# Side-chain swaps in a minibinder against a bacterial CoA-binding domain-containing protein

Target: MHPEHFLFTGTEGGHMSQSPGQLNSGGDAACELPRGNPPEEQIRRLLGEIRSVAIVGISDKPERDSYRVAAYLQRQGYYILPVNPNVSEVLGEKAYRQLTELPEKPDAVVVFRRPDAVPEIVEQARQVGAKILWLQLGIVNNAAADKARAAGMIVVQNRCIMQDHLRLQTALPDP

Starting binder: QRLSRRELLREYERLYRRFFRALEELYDAGGDGDELSEEMYEMAREINEYERRLEEEADDDDQ

In silico complex, binder last:
Amino acid sequence: MHPEHFLFTGTEGGHMSQSPGQLNSGGDAACELPRGNPPEEQIRRLLGEIRSVAIVGISDKPERDSYRVAAYLQRQGYYILPVNPNVSEVLGEKAYRQLTELPEKPDAVVVFRRPDAVPEIVEQARQVGAKILWLQLGIVNNAAADKARAAGMIVVQNRCIMQDHLRLQTALPDP
Amino acid sequence: QRLSRRELLREYERLYRRFFRALEELYDAGGDGDELSEEMYEMAREINEYERRLEEEADDDDQ
Repeated sequence: MHPEHFLFTGTEGGHMSQSPGQLNSGGDAACELPRGNPPEEQIRRLLGEIRSVAIVGISDKPERDSYRVAAYLQRQGYYILPVNPNVSEVLGEKAYRQLTELPEKPDAVVVFRRPDAVPEIVEQARQVGAKILWLQLGIVNNAAADKARAAGMIVVQNRCIMQDHLRLQTALPDP
Repeated sequence: QRLSRRELLREYERLYRRFFRALEELYDAGGDGDELSEEMYEMAREINEYERRLEEEADDDDQ
């Protein structure tokens, strides 16, 4: 959500990117520190429970992070549902223009898009009944995350799902 | 090392702001966050490690 036409009648833009009394004002009010990430044990459990993963903003170029993460997840047995209107196929799977066109309900929605695109993705994820919204590294939108949580989703922000999966898969068992 | 919780939070916030600034520069150059540099990935790993340490200390205090 942003001020109406961005043409705020606002007396002063001085309050712009800063929330008085907010925990942190970072250097960008839209990309504050992530709030409400689940505990590590819950993340471990979620990664073991999900089967299908929609990847929003996935690239078809093998050197891009979104492709590499998707390829990793596919090798681990997850069913990948690519979502990008500018791509027709990724990793042997048909790509769809938007979440609402997917042929099945994804368990998780992994996002490789700028933070200002997240509110629309949250709305689509809600419509398709996704259980988890995972915003990759550098992607934080606490307002959108709050809305997704209010709709019943578990939200992870500013983490790489591949790095977390690797760490939890390679962690030494506790003797 | 034996940083206090307050010191851990300060280091975490300092590193996160540095990471965010690098991300803003990437966006200003036309990137889309799908091209993080190796240095940004290293910062992200450190950020996540600070998050784990902070979570572990909060759990211990709540016990």

All structures and binding outcomes here come from prediction, not measurement.

## Asp32Tyr + Asp34Asn + Glu55Phe

Binder loop residues Asp32 and Asp34 form salt bridges with target Arg64, while Glu55 touches target Pro39 and Glu40. In this variant, the predicted interaction is greatly weakened. No reliable pose emerges, possibly because two of Arg64's acidic partners disappear. The starting design remains the incumbent.

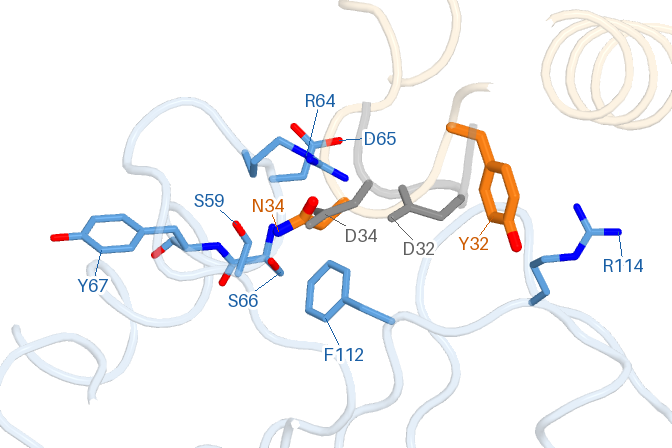
Asp34Asn and Asp32Tyr near target Arg64, with old side chains gray, new ones orange and target residues blue. In every panel, a dashed line is a polar contact in that particular model; the text goes by what most predictions agree on, which may be fewer bonds.

## Phe20Leu + Gly31Pro + Arg45Thr

The binder's Phe20 rests on target Cys31, its Gly31 grazes target Arg114, and its Arg45 brushes target Gln163. Predicted binding is severely impaired. Placement becomes uncertain; lost aromatic packing or a constrained loop could be responsible.

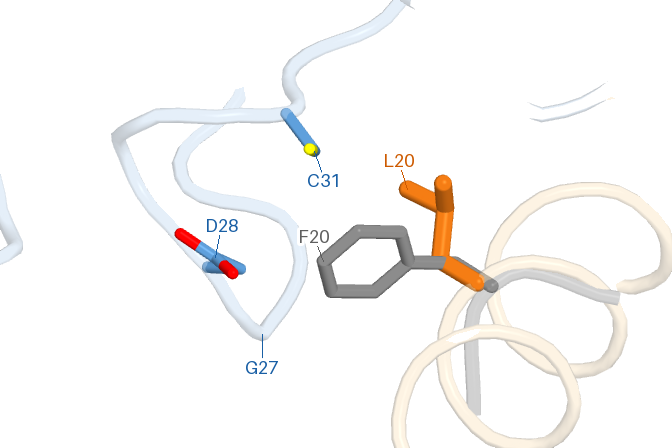
Phe20Leu near target Asp28 and Cys31.

## Phe19Leu + Tyr27Glu + Glu55His

On the binder's first helix, Phe19 covers target Gly138 and Tyr27 lies against target Arg114 and Pro115. Glu55 meets target Pro39 and Glu40. Incorporating these swaps is expected to reduce affinity sharply. There is no dependable pose, plausibly because two packing rings go at once.

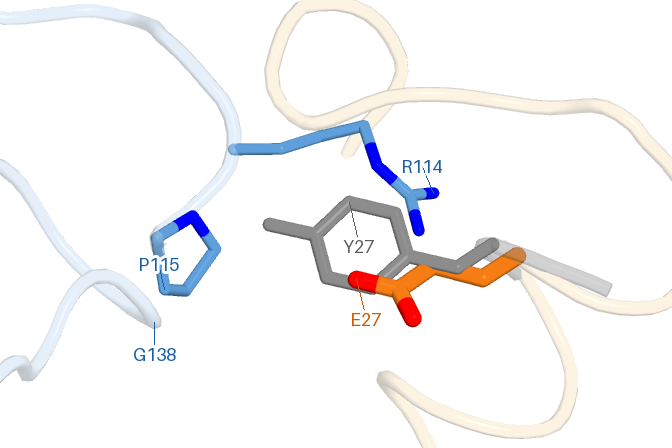
Tyr27Glu beside target Arg114, Pro115 and Gly138.

## Asp34Glu

Besides its salt bridge, binder Asp34 hydrogen-bonds along target Arg64, Asp65 and Ser66. With glutamate, the modelled interaction is much weaker, and the binder has no clear placement. The charge is unchanged, so the extra methylene probably pushes the carboxylate out of a closely fitted network.

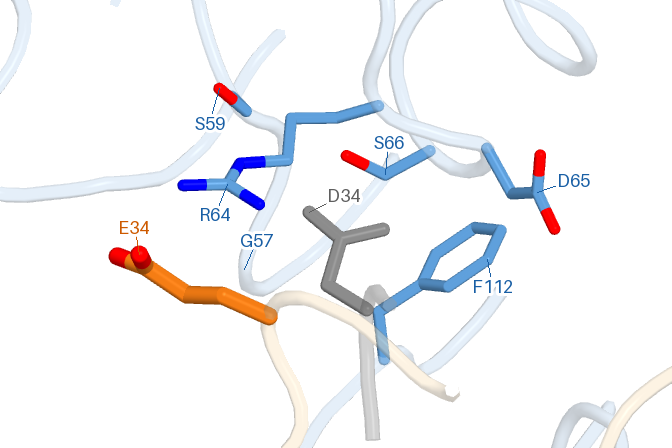
Asp34Glu beside target Arg64, Asp65 and Ser66.

## Glu13Gln + Glu35Arg + Leu36Met

Binder Glu13 skims target Leu33, Glu35 pairs with target Arg64, and Leu36 contacts target Leu137 and Asp65. Computed binding is badly impaired, with no trustworthy pose. Facing Arg64 with another arginine is a reasonable suspect, though that swap is not tested alone.

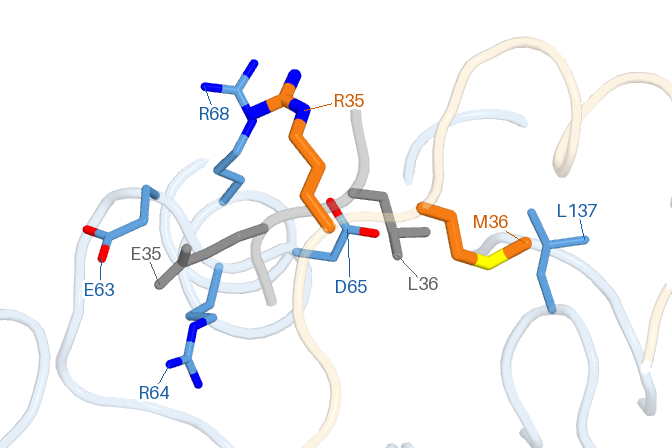
Glu35Arg and Leu36Met near target Arg64, Asp65 and Leu137.

## Arg45Asp + Asn48His

On the binder's second helix, Arg45 brushes target Gln163, and Asn48 lightly contacts target Leu137, Asn158, Arg159 and Gln163. Incorporating both swaps is predicted to boost affinity, making this the incumbent.

His48 hydrogen-bonds to the backbone of target Asn158 and leans on Arg159. Asp45 remains peripheral, though an acid may suit this arginine-bearing surface. Either swap could contribute.

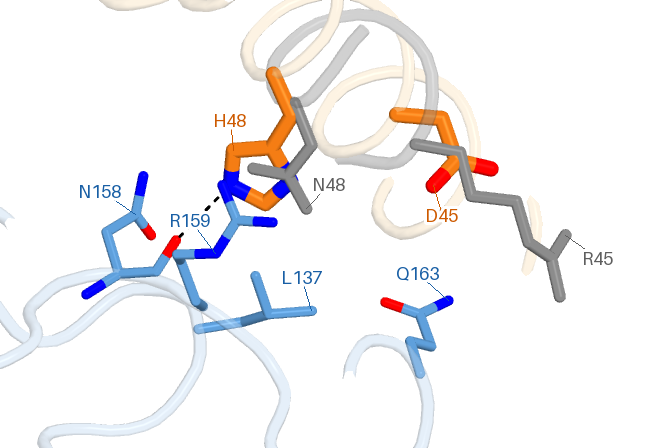
Asn48His and Arg45Asp near target Asn158, Arg159 and Gln163.

## Tyr16Asp + Arg17Tyr + Phe20Asn

Binder Tyr16 lies across target Glu32, Leu33 and Pro34, hydrogen-bonding to the Glu32 backbone. Arg17 has no lasting contact, and Phe20 now grazes target Ala30. The predicted interaction is greatly weakened, and no convincing pose appears. Small polar residues probably cannot cover this loop as the rings do.

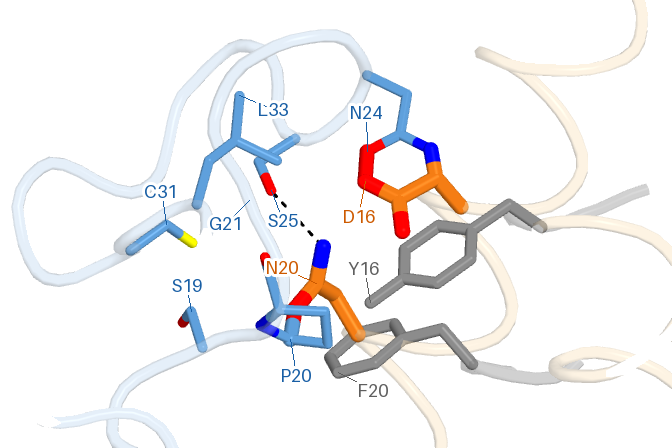
Tyr16Asp and Phe20Asn near target Cys31 and Leu33.

## Phe19Tyr

Binder Phe19 sits against target Gly138. Predicted binding under Phe19Tyr is improved, and the swap is carried forward.

Tyr19 hydrogen-bonds to the target's Gly138 backbone and to Asn158, so the added hydroxyl apparently finds useful partners. The pose shifts: binder Tyr27 gains hydrogen bonds to target Arg114 and Gly138, while some loop bonds to target Asp65 are lost.

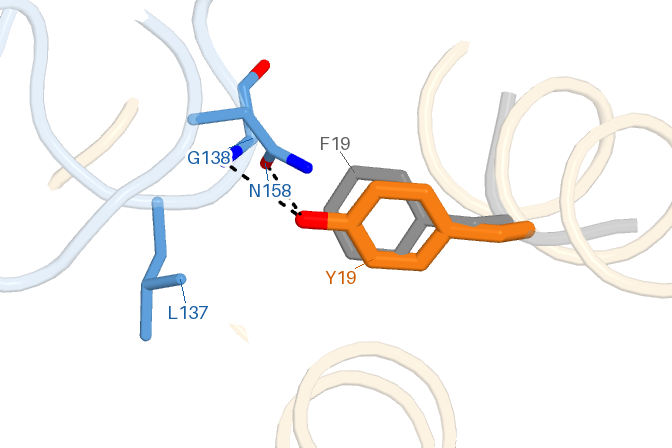
Phe19Tyr beside target Leu137, Gly138 and Asn158.

## Glu13Leu + Gly33Pro

Binder Glu13 just reaches target Leu33, and Gly33 loosely borders target Phe112, Arg113, Arg114, Leu137 and Ile139. Incorporating this pair is expected to cut affinity steeply. The pose becomes unreliable, which such light contacts do not explain.

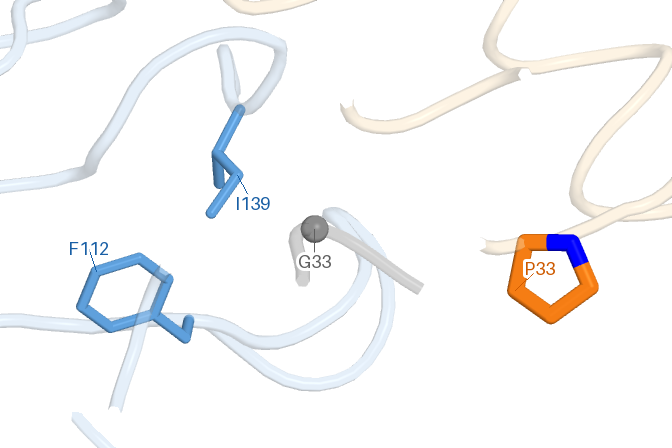
Gly33Pro near target Phe112 and Ile139.

## Asp32Glu + Gly33Pro + Glu38Pro

Binder Asp32 now only skims target Phe112 and Arg114, Gly33 loosely borders the same patch, and Glu38 has no persistent contact. In this variant, the modelled interaction is strengthened, and it becomes the incumbent.

In a shifted pose, Glu32 forms a salt bridge with target Arg114, and Pro33 nestles against target Arg113, Arg114 and Ile139. Pro38 stays off the target but may help start the second helix. Credit cannot be divided, although Pro33 evidently fits in this setting, casting suspicion on Glu13Leu in the previous trial.

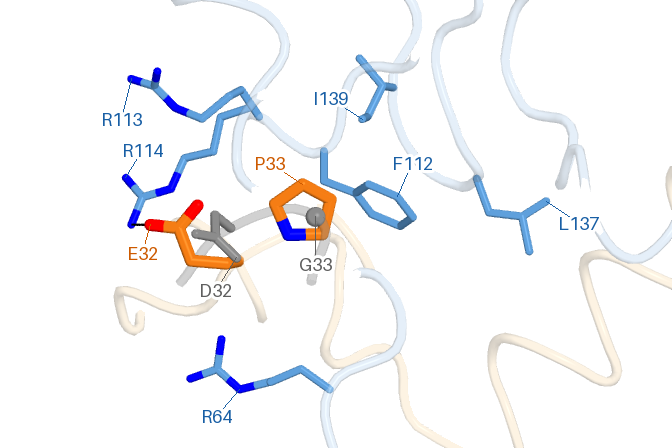
Gly33Pro and Asp32Glu near target Arg113, Arg114 and Ile139.

## Tyr19Asp + Leu36Asn

Binder Tyr19 bonds to target Gly138 and Asn158, and Leu36 presses on target Leu137. Computed binding is severely impaired. The binder adopts a different pose, with Asp19 making no stable contact and Asn36 meeting target Pro85 and Asn86. Both swaps probably remove anchors for the original site.

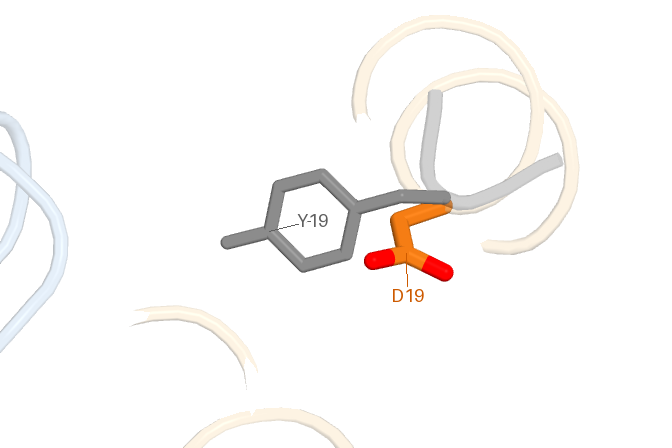
Tyr19Asp, with no target residue close enough to draw.

## Phe20Leu + Leu36Ile

Binder Phe20 covers target Ala30 and Cys31, while Leu36 meets target Leu137. Incorporating these swaps is predicted to reduce affinity greatly.

Both replacements keep those partners, and Leu20 also reaches target Glu32. However, the pose shifts and binder Tyr16 loses packing on target Cys31 and Glu32, gaining a bond to Asn158. Shape may matter beyond hydrophobicity, but the contacts do not fully explain so large a drop.

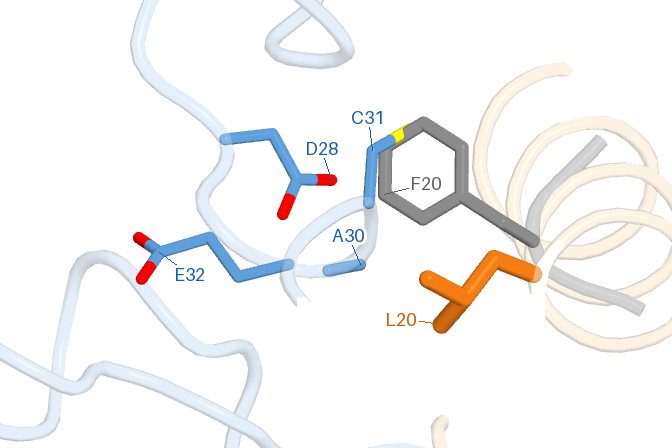
Phe20Leu beside target Ala30, Cys31 and Glu32.

## Glu35Asp

Binder Glu35 lies against target Arg64 in a salt bridge. With aspartate, the predicted interaction is essentially preserved, and the incumbent stays.

Asp35 keeps the bridge, suggesting that charge matters more than length here. Binder Glu32 trades its salt bridge with target Arg114 for packing, so that bridge may be dispensable.

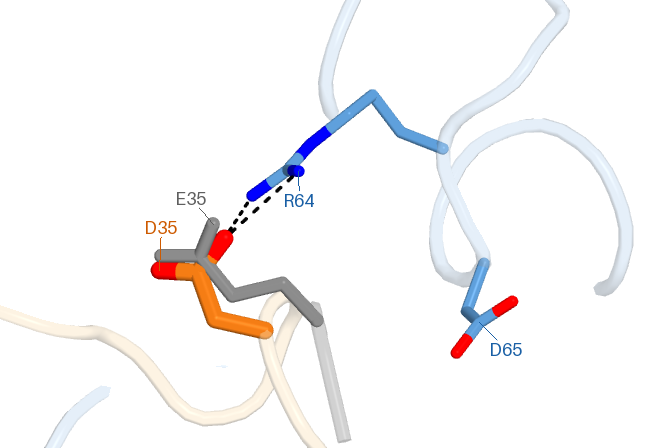
Glu35Asp beside target Arg64 and Asp65.

## Tyr27Leu

Binder Tyr27 lies on target Arg114 and Pro115 and hydrogen-bonds to the target's Gly138 backbone. Modelled binding under Tyr27Leu is heavily impaired, leaving no credible pose. Leucine offers neither a flat ring nor a hydroxyl, and both probably count.

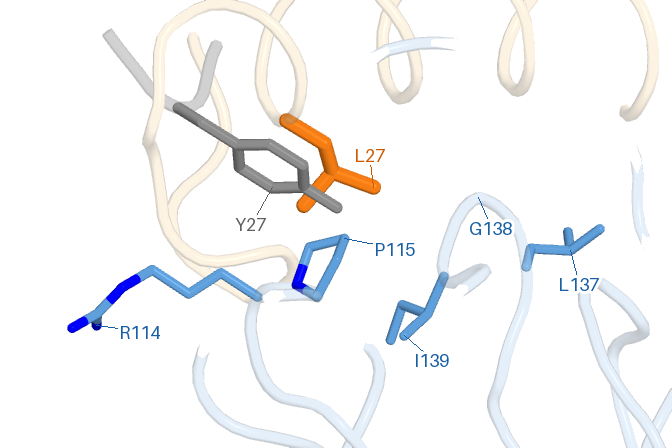
Tyr27Leu near target Arg114, Pro115 and Gly138.

## Arg21Tyr + Asp34Arg

Binder Arg21 touches target Leu23, and Asp34 fits among target Arg64, Asp65, Ser66 and Phe112. Incorporating this pair is expected to lower affinity sharply.

The pose moves, Tyr21 meets target Cys31, and Arg34 only grazes target Arg64. Given the result with Asp34Glu, a long, positive side chain at position 34 is the likelier cause.

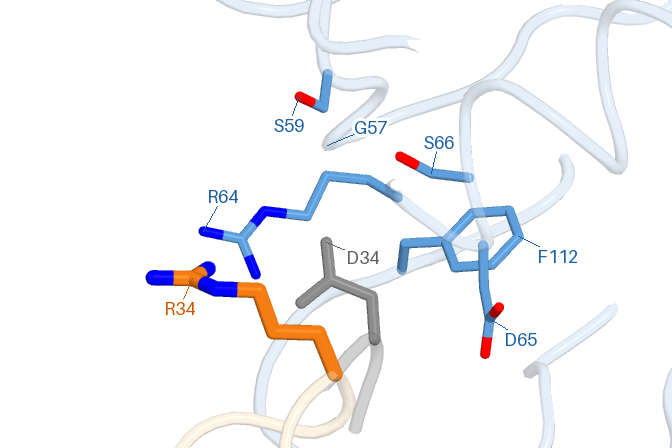
Asp34Arg near target Arg64, Ser66 and Phe112.

## Tyr12Asn + Phe20Ile + Tyr27Trp

Binder Tyr12 rests on target Leu33, Phe20 on target Ala30 and Cys31, and Tyr27 on target Arg114 and Pro115, with a bond to Gly138. The predicted interaction is weakened, though less drastically than in the other losses.

The pose shifts, Asn12 loses contact, and Ile20 keeps only Cys31. Trp27 retains its packing but not the hydrogen bond, hinting that another ring partly substitutes for tyrosine.

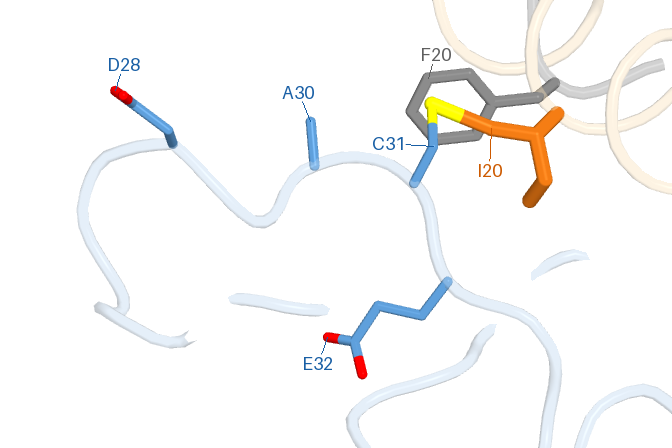
Phe20Ile near target Ala30 and Cys31.

## The resulting design

The best design carries Phe19Tyr + Asp32Glu + Gly33Pro + Glu38Pro + Arg45Asp + Asn48His. It has a confidently modelled interface and is predicted to bind far better than the start.

Final binder: QRLSRRELLREYERLYRRYFRALEELYDAGGEPDELSPEMYEMADEIHEYERRLEEEADDDDQ

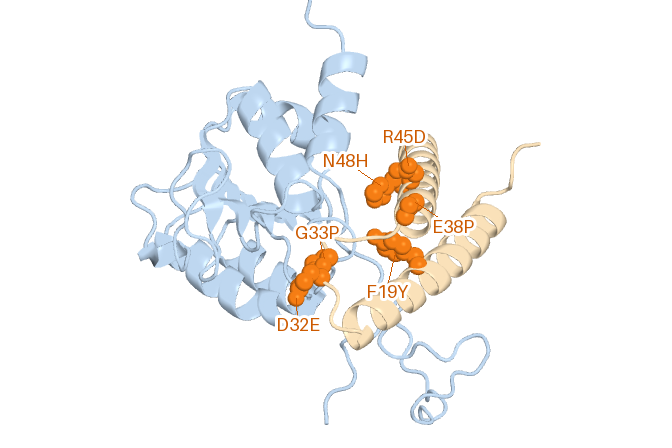
The final complex, with the target pale blue, the binder pale orange and changed side chains as orange spheres.

## What this target wants

The predictions favor aromatics along the binder's first helix. Tyrosines at 19 and 27 have the clearest support, combining packing with hydrogen bonds around target Gly138. Tyr12, Tyr16 and Phe20 cover the target loop from Ala30 to Pro34, though none is tested alone.

In the binder's loop, they favor aspartate specifically at 34, either acid at 35 facing target Arg64, and leucine retained at 36 against target Leu137. Glu32 and Pro33 suit the Arg114 patch, with support only as a set with Pro38.

On the second helix, binder Tyr41 and Ala44 cover target Leu137 but are never varied. His48 reaches target Asn158 and Arg159, and is favored jointly with Asp45.

The predictions argue against trading interface rings for aliphatic or small polar residues, lengthening Asp34, or placing positive charge opposite target Arg64.